# Substitutions in a nanobody against ferrous iron transport protein A

The surface this nanobody covers on ferrous iron transport protein A, from Bacillota, consists of a few strands, a protruding turn and parts of two helices. It is largely nonpolar, with exposed backbone along one strand.

Target sequence: MTLDLIKRGQCFKINRIDNETVRSQAIRFGIAEGEWLTCEEVVPAGPIVIRKNRQQIAMGRQLAKEISISLN

Starting nanobody: DVQLVESGGGLVQAGGSLRLSCAASGFTFSSYSMYWGRQAPGKGREWVSGIESGDGSTAYASSVKGRFTISRDNAKNTLYLQMNNLKPEDTALYYCVKGSDNGNIIVSRIKGLFYWGQGTQVTVSS

In silico complex, binder last:
């Protein structure tokens, strides 16, 4: 499934990011293939907020659609 | 200066309807996704609904889906929330919220992504 389908509170693993530009941007925030993360908030028709350690990272839905994930 | 002025709140009986309006100014309204948020007494803020700037796609929190309808009129710089079949648990201060200008962002600073209005009170009596 893709990250844009995630629900608040779900823990997920990044399987793959095929788009090189998206992958490069995500790596800057420590979001890389094989990482386990938690969805903190889903803004309806808006960004996905994920938690990494003690930081919140907001990701727009267009980027989230290009990120393959697995649920815990 | 970004301004968001909510109106249309009030006291309504359970099962009733209200239509909220948000007059927006100080930015190119059509370029931004817009949202409704709410805060019930003694609770944190929660997202209610959103509408995208591009194709106008809408989404809703599960608690309001099928009862509330978000819409926008870009010619009038106005955001709307039609609330039907209202319940006492819908009692809250309702906020108009301005979002960002695209869905291709990734940022670690959430604070600046959203601008919240002053809110309009909705009270649903049983």
């Amino acid at each position: 499934m893709t990250l844009d389908l995630i629900k608040r509170g779900q823990c997920f693993k990044i399987n793959r990011i095929d788009n090189e530009t998206v992958r490069s941007q995500a790596i800057r925030f420590g979001i890389a293939e094989g990482e386990w993360l938690t969805c903190e908030e889903v803004v309806p028709a808006g960004p996905i907020v994920i938690r990494k350690n003690r930081q919140q990272i907001a990701m727009g839905r267009q980027l989230a659609k290009e990120i393959s994930i697995s649920l815990n | 200066d970004v301004q968001l002025v909510e109106s249309g709140g009030g006291l309504v009986q359970a099962g009733g309807s209200l239509r909220l309006s948000c007059a927006a100014s100080g930015f190119t309204f059509s370029s931004y996704s817009m949202y409704w948020g709410r805060q019930a007494p003694g609770k944190g803020r929660e997202w209610v609904s959103g509408i995208e700037s591009g194709d106008g796609s809408t989404a809703y929190a599960s608690s309001v889906k099928g009862r509330f309808t978000i819409s926008r009129d870009n010619a009038k710089n106005t955001l709307y929330l039609q609330m039907n079949n209202l319940k006492p648990e819908d009692t809250a201060l309702y906020y108009c919220v301005k979002g960002s200008d695209n869905g291709n962002i990734i940022v670690s600073r959430i604070k600046g992504l959203f601008y919240w209005g002053q809110g309009t009170q909705v009270t649903v009596s049983s």

Numbering runs sequentially along each chain, without an antibody scheme. At the start, the binder's CDR3 makes backbone hydrogen bonds with target Ala58, Gly60 and Gln62, while binder Tyr35, Trp47, Glu52 and Ala59 surround the target's turn, from Val43 to Gly46.

All structures and effects here are a model's predictions, plausible but unverified by experiment. Each round alters the template, meaning the best binder so far, and is compared with it.

## The target's Phe29 and protruding turn

Problem 1. Is S108N a gain or a loss for binding?

Solution. Seemingly neither; the prediction is a wash. Binder Ser108, in CDR3, rests against target Phe29, and asparagine does the same. Both side chains are small and polar, and the slightly larger amide finds no new partner. The template keeps serine.

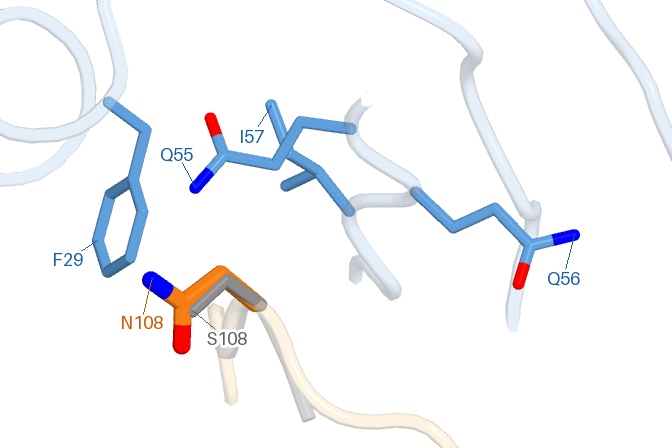
S108N near target Phe29, Gln56 and Ile57, with the old side chain in gray, the new one in orange and the target's residues in blue. Each close-up shows one of several predicted models, with close polar atoms joined by dashes; the text follows the consensus of the predictions, so the two can differ.

Problem 2. If Y35W were made, would binding suffer?

Solution. Yes, predicted binding would suffer badly. Binder Tyr35, in CDR1, lies against target Val43 and Gly46. With tryptophan, the model cannot place the binder reliably, so there are no new contacts to compare. The double ring may be too bulky to fit beside the turn. Tyrosine stays.

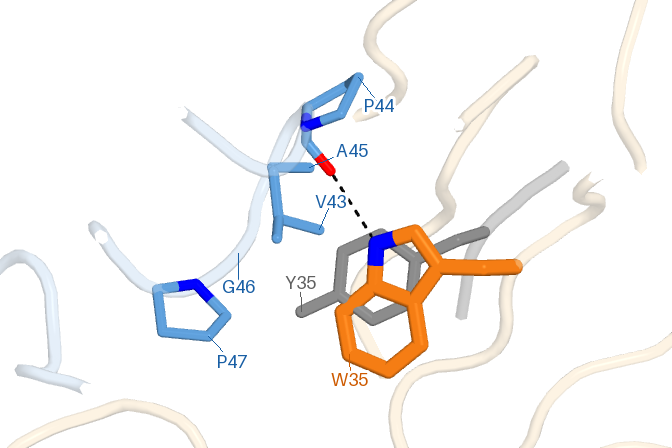
Y35W beside target Val43, Pro44, Ala45, Gly46 and Pro47.

Problem 3. Would Y35W + F114H bind the target more weakly than the template, or more strongly?

Solution. Far more weakly, the model predicts. Binder Phe114, in CDR3, covers target Val43 and Pro47, nonpolar partners that would ordinarily suit histidine less well. The binding mode is again uncertain, however, and Y35W alone already causes that, so the histidine's own effect is unknown. Neither substitution is kept.

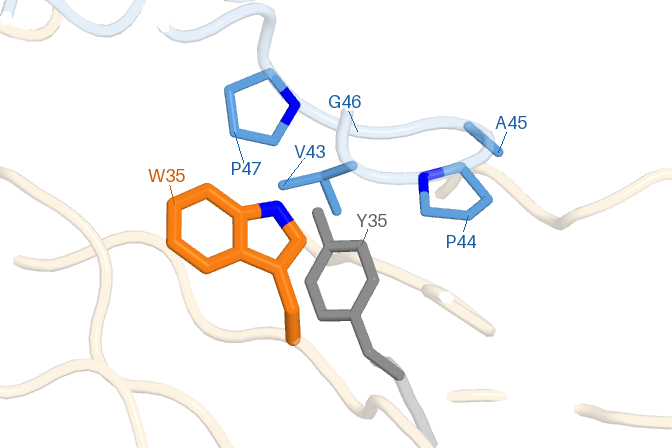
Y35W in the double variant, with target Val43 through Pro47.

## CDR3 along the target's strand

Problem 4. Does G103S + I105G + V107Y help or hurt?

Solution. It helps, by the prediction. Binder Gly103 has a backbone hydrogen bond to target Gln62. Ser103 extends that bonding to Arg61 and Leu63, at the start of the helix, and also nestles against Gln62. Binder positions 105 and 107 keep their backbone bonds to target Gly60 and Ala58, while binder Ile106 trades target Ile57 for Gln25.

A small serine and a flexible glycine may let the loop settle closer to the helix, though no single substitution can be credited. All three enter the template.

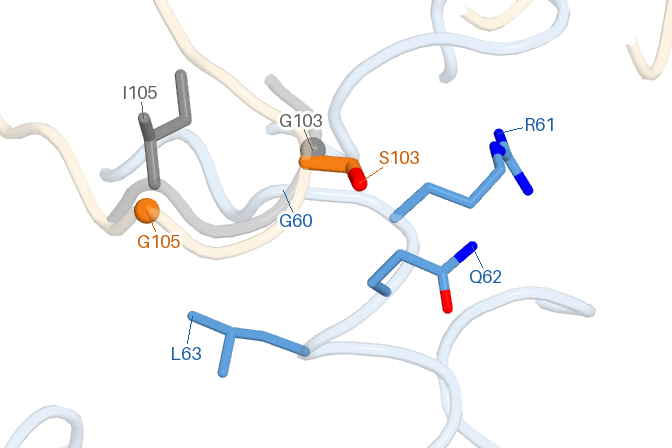
G103S and I105G alongside target Gly60, Arg61, Gln62 and Leu63.

Problem 5. Would you call S103R + Y107R + L113Y a gain or a loss?

Solution. Seemingly a loss in predicted binding. Binder Arg103 holds on to target Gln62 but lacks serine's backbone bonds to Arg61 and Leu63. Binder Arg107 preserves the backbone bond to target Ala58. At binder position 113, leucine only grazes Ala58, whereas tyrosine lies against both it and Pro47. Binder Ile110 also shifts from target Ile57 toward Val49.

The added packing may not repay the lost hydrogen bonds, but the three effects cannot be separated. The template is unchanged.

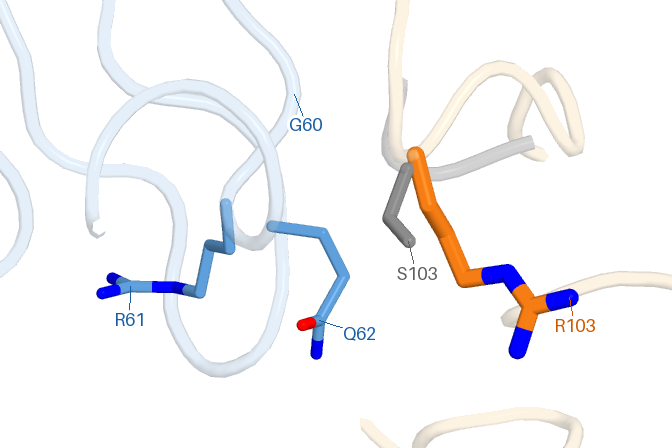
S103R next to target Gly60, Arg61 and Gln62.

Problem 6. Would binding suffer if R109Y were made?

Solution. No, predicted binding would improve. Binder Arg109 has no lasting contact with the target. Tyrosine spreads over target Val49, Gln56, Ile57 and Ala58 and forms a backbone hydrogen bond with Gln56. A flat ring probably suits this largely nonpolar sheet better than a flexible, charged chain.

Elsewhere, binder Glu52 gains a hydrogen bond to target Gln62, and binder Ile106 gains a backbone one to Gln25. Binder Ser108 withdraws from target Phe29, and binder Ile110 from Gln56 and Ile57. Tyr109 joins the template.

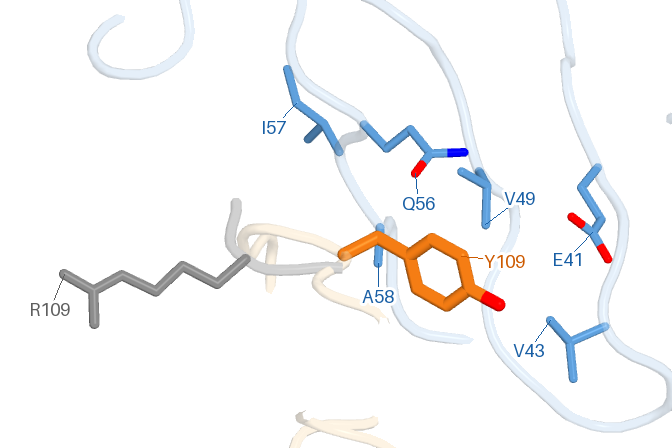
R109Y, with the old binder laid onto the new pose, near target Val43, Val49, Gln56, Ile57 and Ala58.

Problem 7. Would the I110T variant bind more weakly or more strongly?

Solution. Probably neither; the two are predicted to be roughly equal. With Tyr109 in place, binder Ile110 has no consistent target contact, and threonine makes none either. Exchanging a nonpolar side chain for a smaller, polar one seems to matter little here. Isoleucine remains.

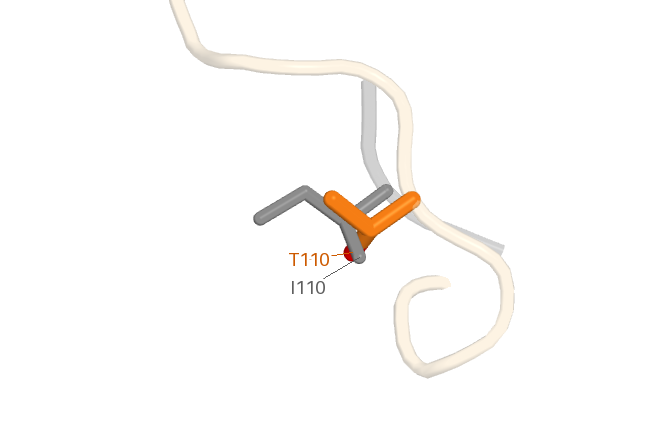
I110T, with no target residue close enough to be drawn.

Problem 8. Does I110T + L113K help or hurt?

Solution. The model expects it to help. Binder Thr110 now touches target Gln56, whereas the template's isoleucine has no stable partner. At binder position 113, neither leucine nor lysine engages the target steadily.

Since I110T alone makes no difference, the gain appears to depend on Lys113, either by itself or together with threonine. A charged side chain may suit an exposed position and shift the loop, but the contacts do not establish this. Both substitutions are carried forward.

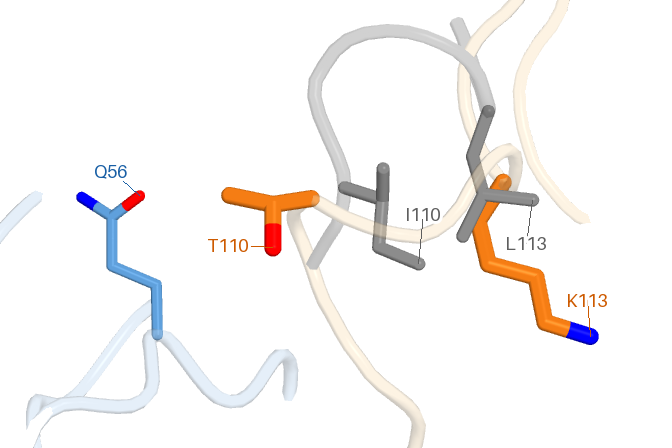
I110T and L113K, with target Gln56.

## Around the target's Pro47 and Gln62

Problem 9. Is S33R + Y35F + Y107F a gain or a loss, in your view?

Solution. Seemingly a large loss, as modelled. In CDR1, binder Ser33 brushes target Ala45, and arginine reaches Gly46 and Pro47 as well, but only lightly. Binder Phe35 keeps tyrosine's contacts with target Val43 and Gly46. Binder Tyr107 by now rests on target Pro47 and Ala58, and phenylalanine retains only Ala58, along with the backbone bond.

Binder Glu52 also loses target Ala45 and Gln62, and binder Ser103 loses its bond to Arg61. The bulky arginine or either missing hydroxyl could be responsible. None of the three is adopted.

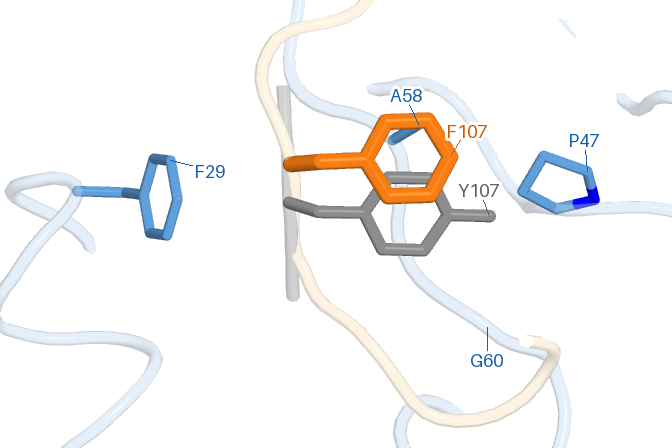
Y107F among target Phe29, Pro47, Ala58 and Gly60.

Problem 10. If S57W + G105P + S108A were made, would binding suffer?

Solution. Yes, it is predicted to suffer severely. Binder Ser57, in CDR2, skims target Ala45, while tryptophan presses against Ala45 and Arg61. Binder Pro105 keeps the backbone bond to target Gly60 and adds contact with Leu63. Binder position 108 only brushes target Phe29 and Gln56, whether serine or alanine.

Meanwhile, binder Glu52 again parts from target Ala45 and Gln62, and the bond from binder Ser103 to Arg61 disappears. The large indole or the rigid proline may displace these neighbours, so extra contact need not mean a better fit. The template stands.

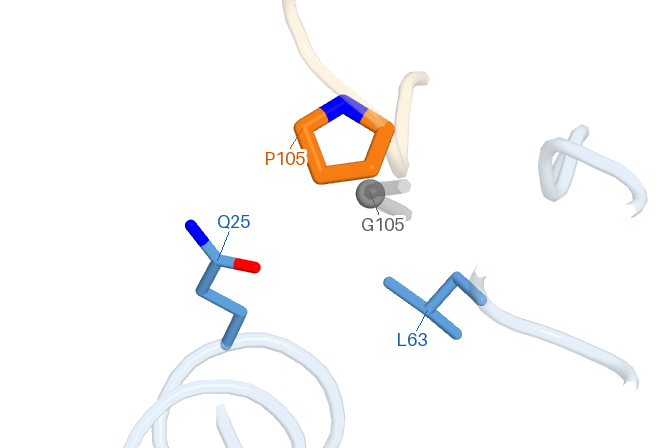
G105P near target Gln25 and Leu63.

Problem 11. Would the Y107T variant bind more weakly than the template, or more strongly?

Solution. Much more weakly, in all likelihood, going by the model. Binder Thr107 keeps the backbone bond to target Ala58 but loses tyrosine's packing against Pro47 and Ala58. Binder Tyr109 picks up target Ile57, evidently without making up the difference. Aromatic rings stack well against proline, and threonine is probably too short to reach it. Tyr107 stays.

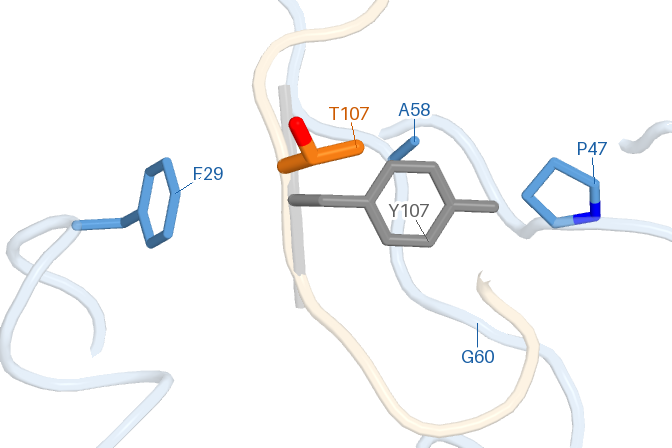
Y107T with target Phe29, Pro47, Ala58 and Gly60.

Problem 12. Does N104I help or hurt?

Solution. It hurts predicted binding. Binder Asn104, in CDR3, has only glancing contact with target Val22, Gln62 and Leu63. Isoleucine is similarly loose, with Gln25 in place of Val22. These contacts do not explain the loss; perhaps asparagine better tolerates the loop's shape or its exposure to water. Asparagine is retained.

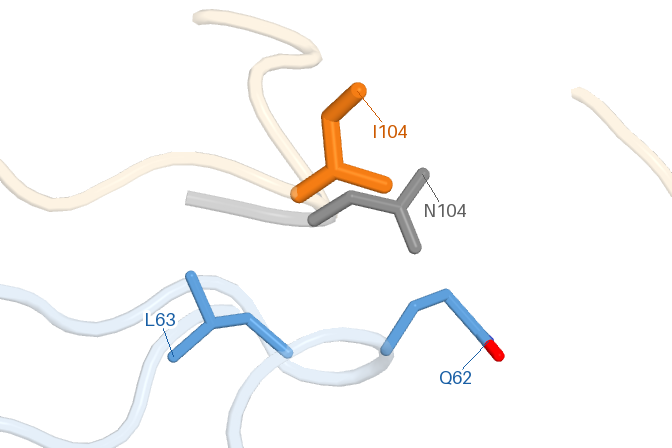
N104I beside target Gln62 and Leu63.

Problem 13. Would you judge Y107G a gain or a loss?

Solution. Seemingly a heavy loss in the prediction. Glycine still makes the backbone bond to target Ala58, but has no side chain to cover Pro47 and Ala58. Binder Glu52 also loses its hydrogen bond to target Gln62. Binder Trp47 gains a hydrogen bond to target Glu41, and binder Ile106 reaches Ile57, yet these do not compensate.

As with threonine, the backbone bond survives while the packing goes, which suggests that the tyrosine side chain matters in its own right. The template keeps it.

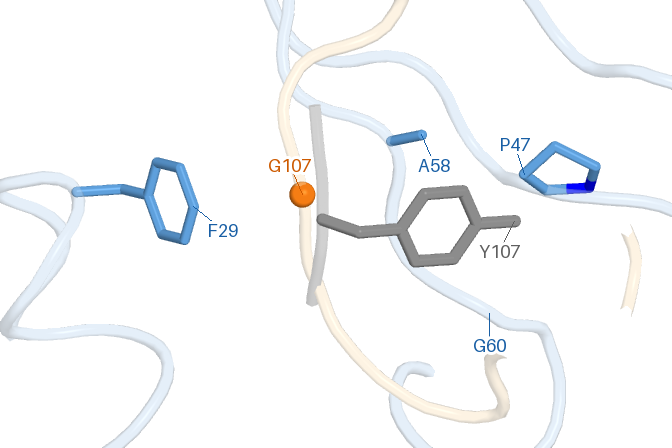
Y107G, with target Phe29, Pro47, Ala58 and Gly60 around it.

## The target's Ala45 and the nearby sheet

Problem 14. Would binding suffer if A59S were made?

Solution. Yes, the model expects it to suffer greatly. Binder Ala59, in CDR2, sits against target Pro44 and Ala45, and so does serine, so the contacts alone do not account for the drop. One possibility is that the hydroxyl is pushed against a nonpolar surface, giving up water without finding a hydrogen-bond partner. Alanine stays.

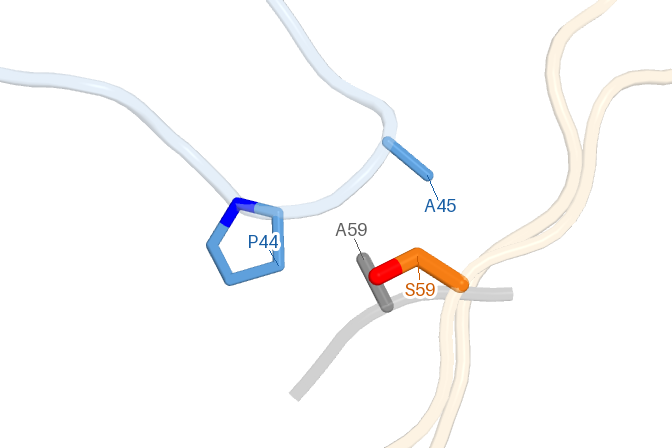
A59S against target Pro44 and Ala45.

Problem 15. Would E52N + Y107T bind more weakly or more strongly?

Solution. Far more weakly, according to the prediction. Binder Glu52, in CDR2, leans on target Ala45 and hydrogen-bonds to Gln62. The shorter asparagine gives up both interactions and bonds to the backbone of Ala45 instead. Binder Thr107 again loses the packing against target Pro47 and Ala58. Binder Tyr109 gains target Ile57, and binder Ser103 no longer nestles against Gln62.

Y107T is already very costly alone, so this round shows only that Asn52 does not rescue it. Neither is kept.

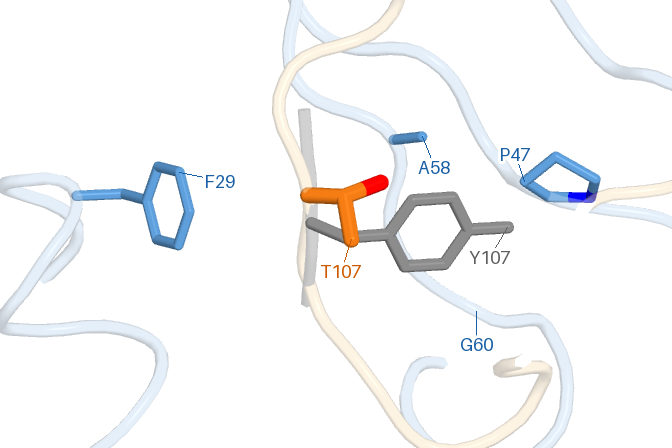
Y107T in the double variant, near target Phe29, Pro47, Ala58 and Gly60.

Problem 16. Does Y109A help or hurt?

Solution. It hurts predicted binding considerably. In this template, binder Tyr109 covers target Val43, Val49, Gln56 and Ala58. Alanine keeps the backbone bond and contact with Gln56 but leaves the nonpolar residues uncovered. Together with the earlier gain over arginine, this suggests that the ring's broad packing is what makes the position valuable. Tyr109 remains.

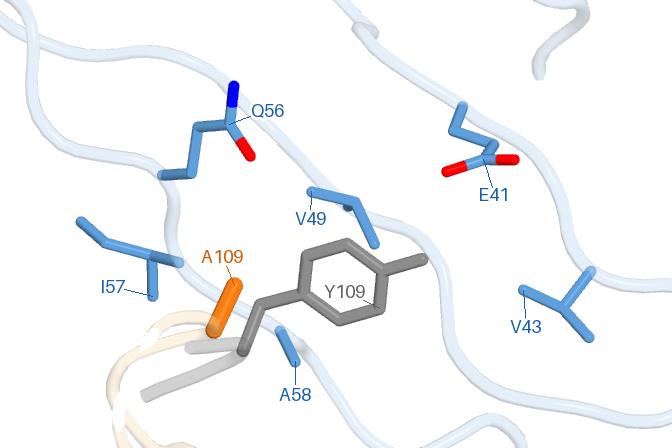
Y109A over target Val43, Val49, Gln56, Ile57 and Ala58.

Problem 17. Is Y35R + E52I a gain or a loss for binding?

Solution. Seemingly a large loss, as computed. Binder Arg35 keeps tyrosine's contact with target Val43, loses Gly46, and hydrogen-bonds to the backbone of Pro44 and Ala45. Binder Ile52 still leans on target Ala45 but cannot make glutamate's hydrogen bond to Gln62. Binder Trp47 gains a bond to target Glu41.

The new bonds may not offset the cost of burying a charge and losing the link to Gln62, although neither substitution is isolated. The template is unchanged.

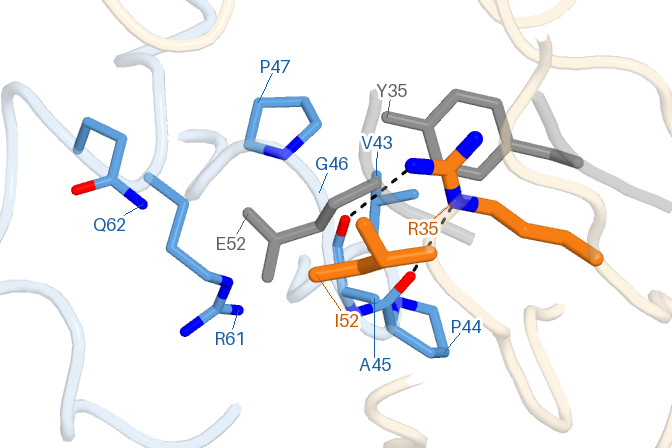
Y35R and E52I near target Val43, Pro44, Ala45, Gly46 and Gln62.

## The whole interface

The best design is the template from round 8, carrying G103S + I105G + V107Y + R109Y + I110T + L113K. It is predicted to bind far better than the starting nanobody, and its interface is modelled with confidence.

Final nanobody: DVQLVESGGGLVQAGGSLRLSCAASGFTFSSYSMYWGRQAPGKGREWVSGIESGDGSTAYASSVKGRFTISRDNAKNTLYLQMNNLKPEDTALYYCVKGSDNSNGIYSYTKGKFYWGQGTQVTVSS

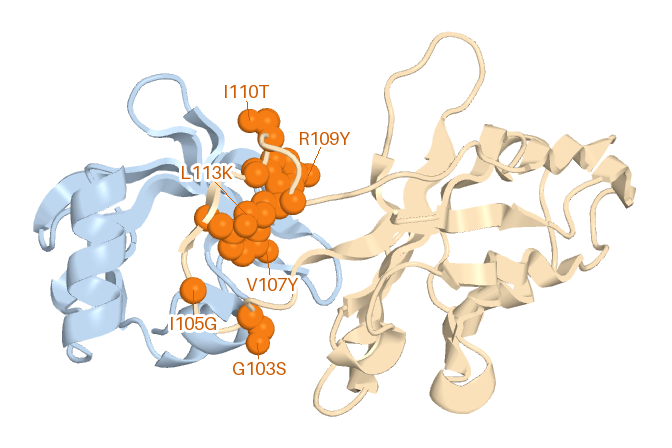
The final complex, with the target in pale blue, the binder in pale orange and the side chains that differ from the start as orange spheres.

The predictions favor a CDR3 that pairs its backbone with the target, through binder positions 103, 105, 107 and 109, from target Leu63 back to Gln56. The clearest side-chain preferences are tyrosine at binder 107, over target Pro47 and Ala58, and at binder 109, over Val43, Val49, Gln56 and Ala58. Small residues in either place are strongly disfavored, even with the backbone bonds intact.

Near the target's helices, the favored binder has compact Ser103 and Gly105, which are supported only together with Tyr107, and Asn104 in preference to isoleucine. Its nonpolar Ile106, never varied, covers target Gln25, Ala26, Phe29, Met59 and Leu63. At the edge, polar Thr110 and charged Lys113 are favored as a pair.

Around the target's turn, the predictions favor keeping binder Tyr35 and the small, nonpolar Ala59. Binder Trp47, Phe114 and Glu52, which reaches target Gln62, complete this surface, though none is tested alone. The changes to avoid here are tryptophan at 35, serine at 59 and, more tentatively, combinations that add bulk beside the turn and break the hydrogen bonds to target Arg61 and Gln62.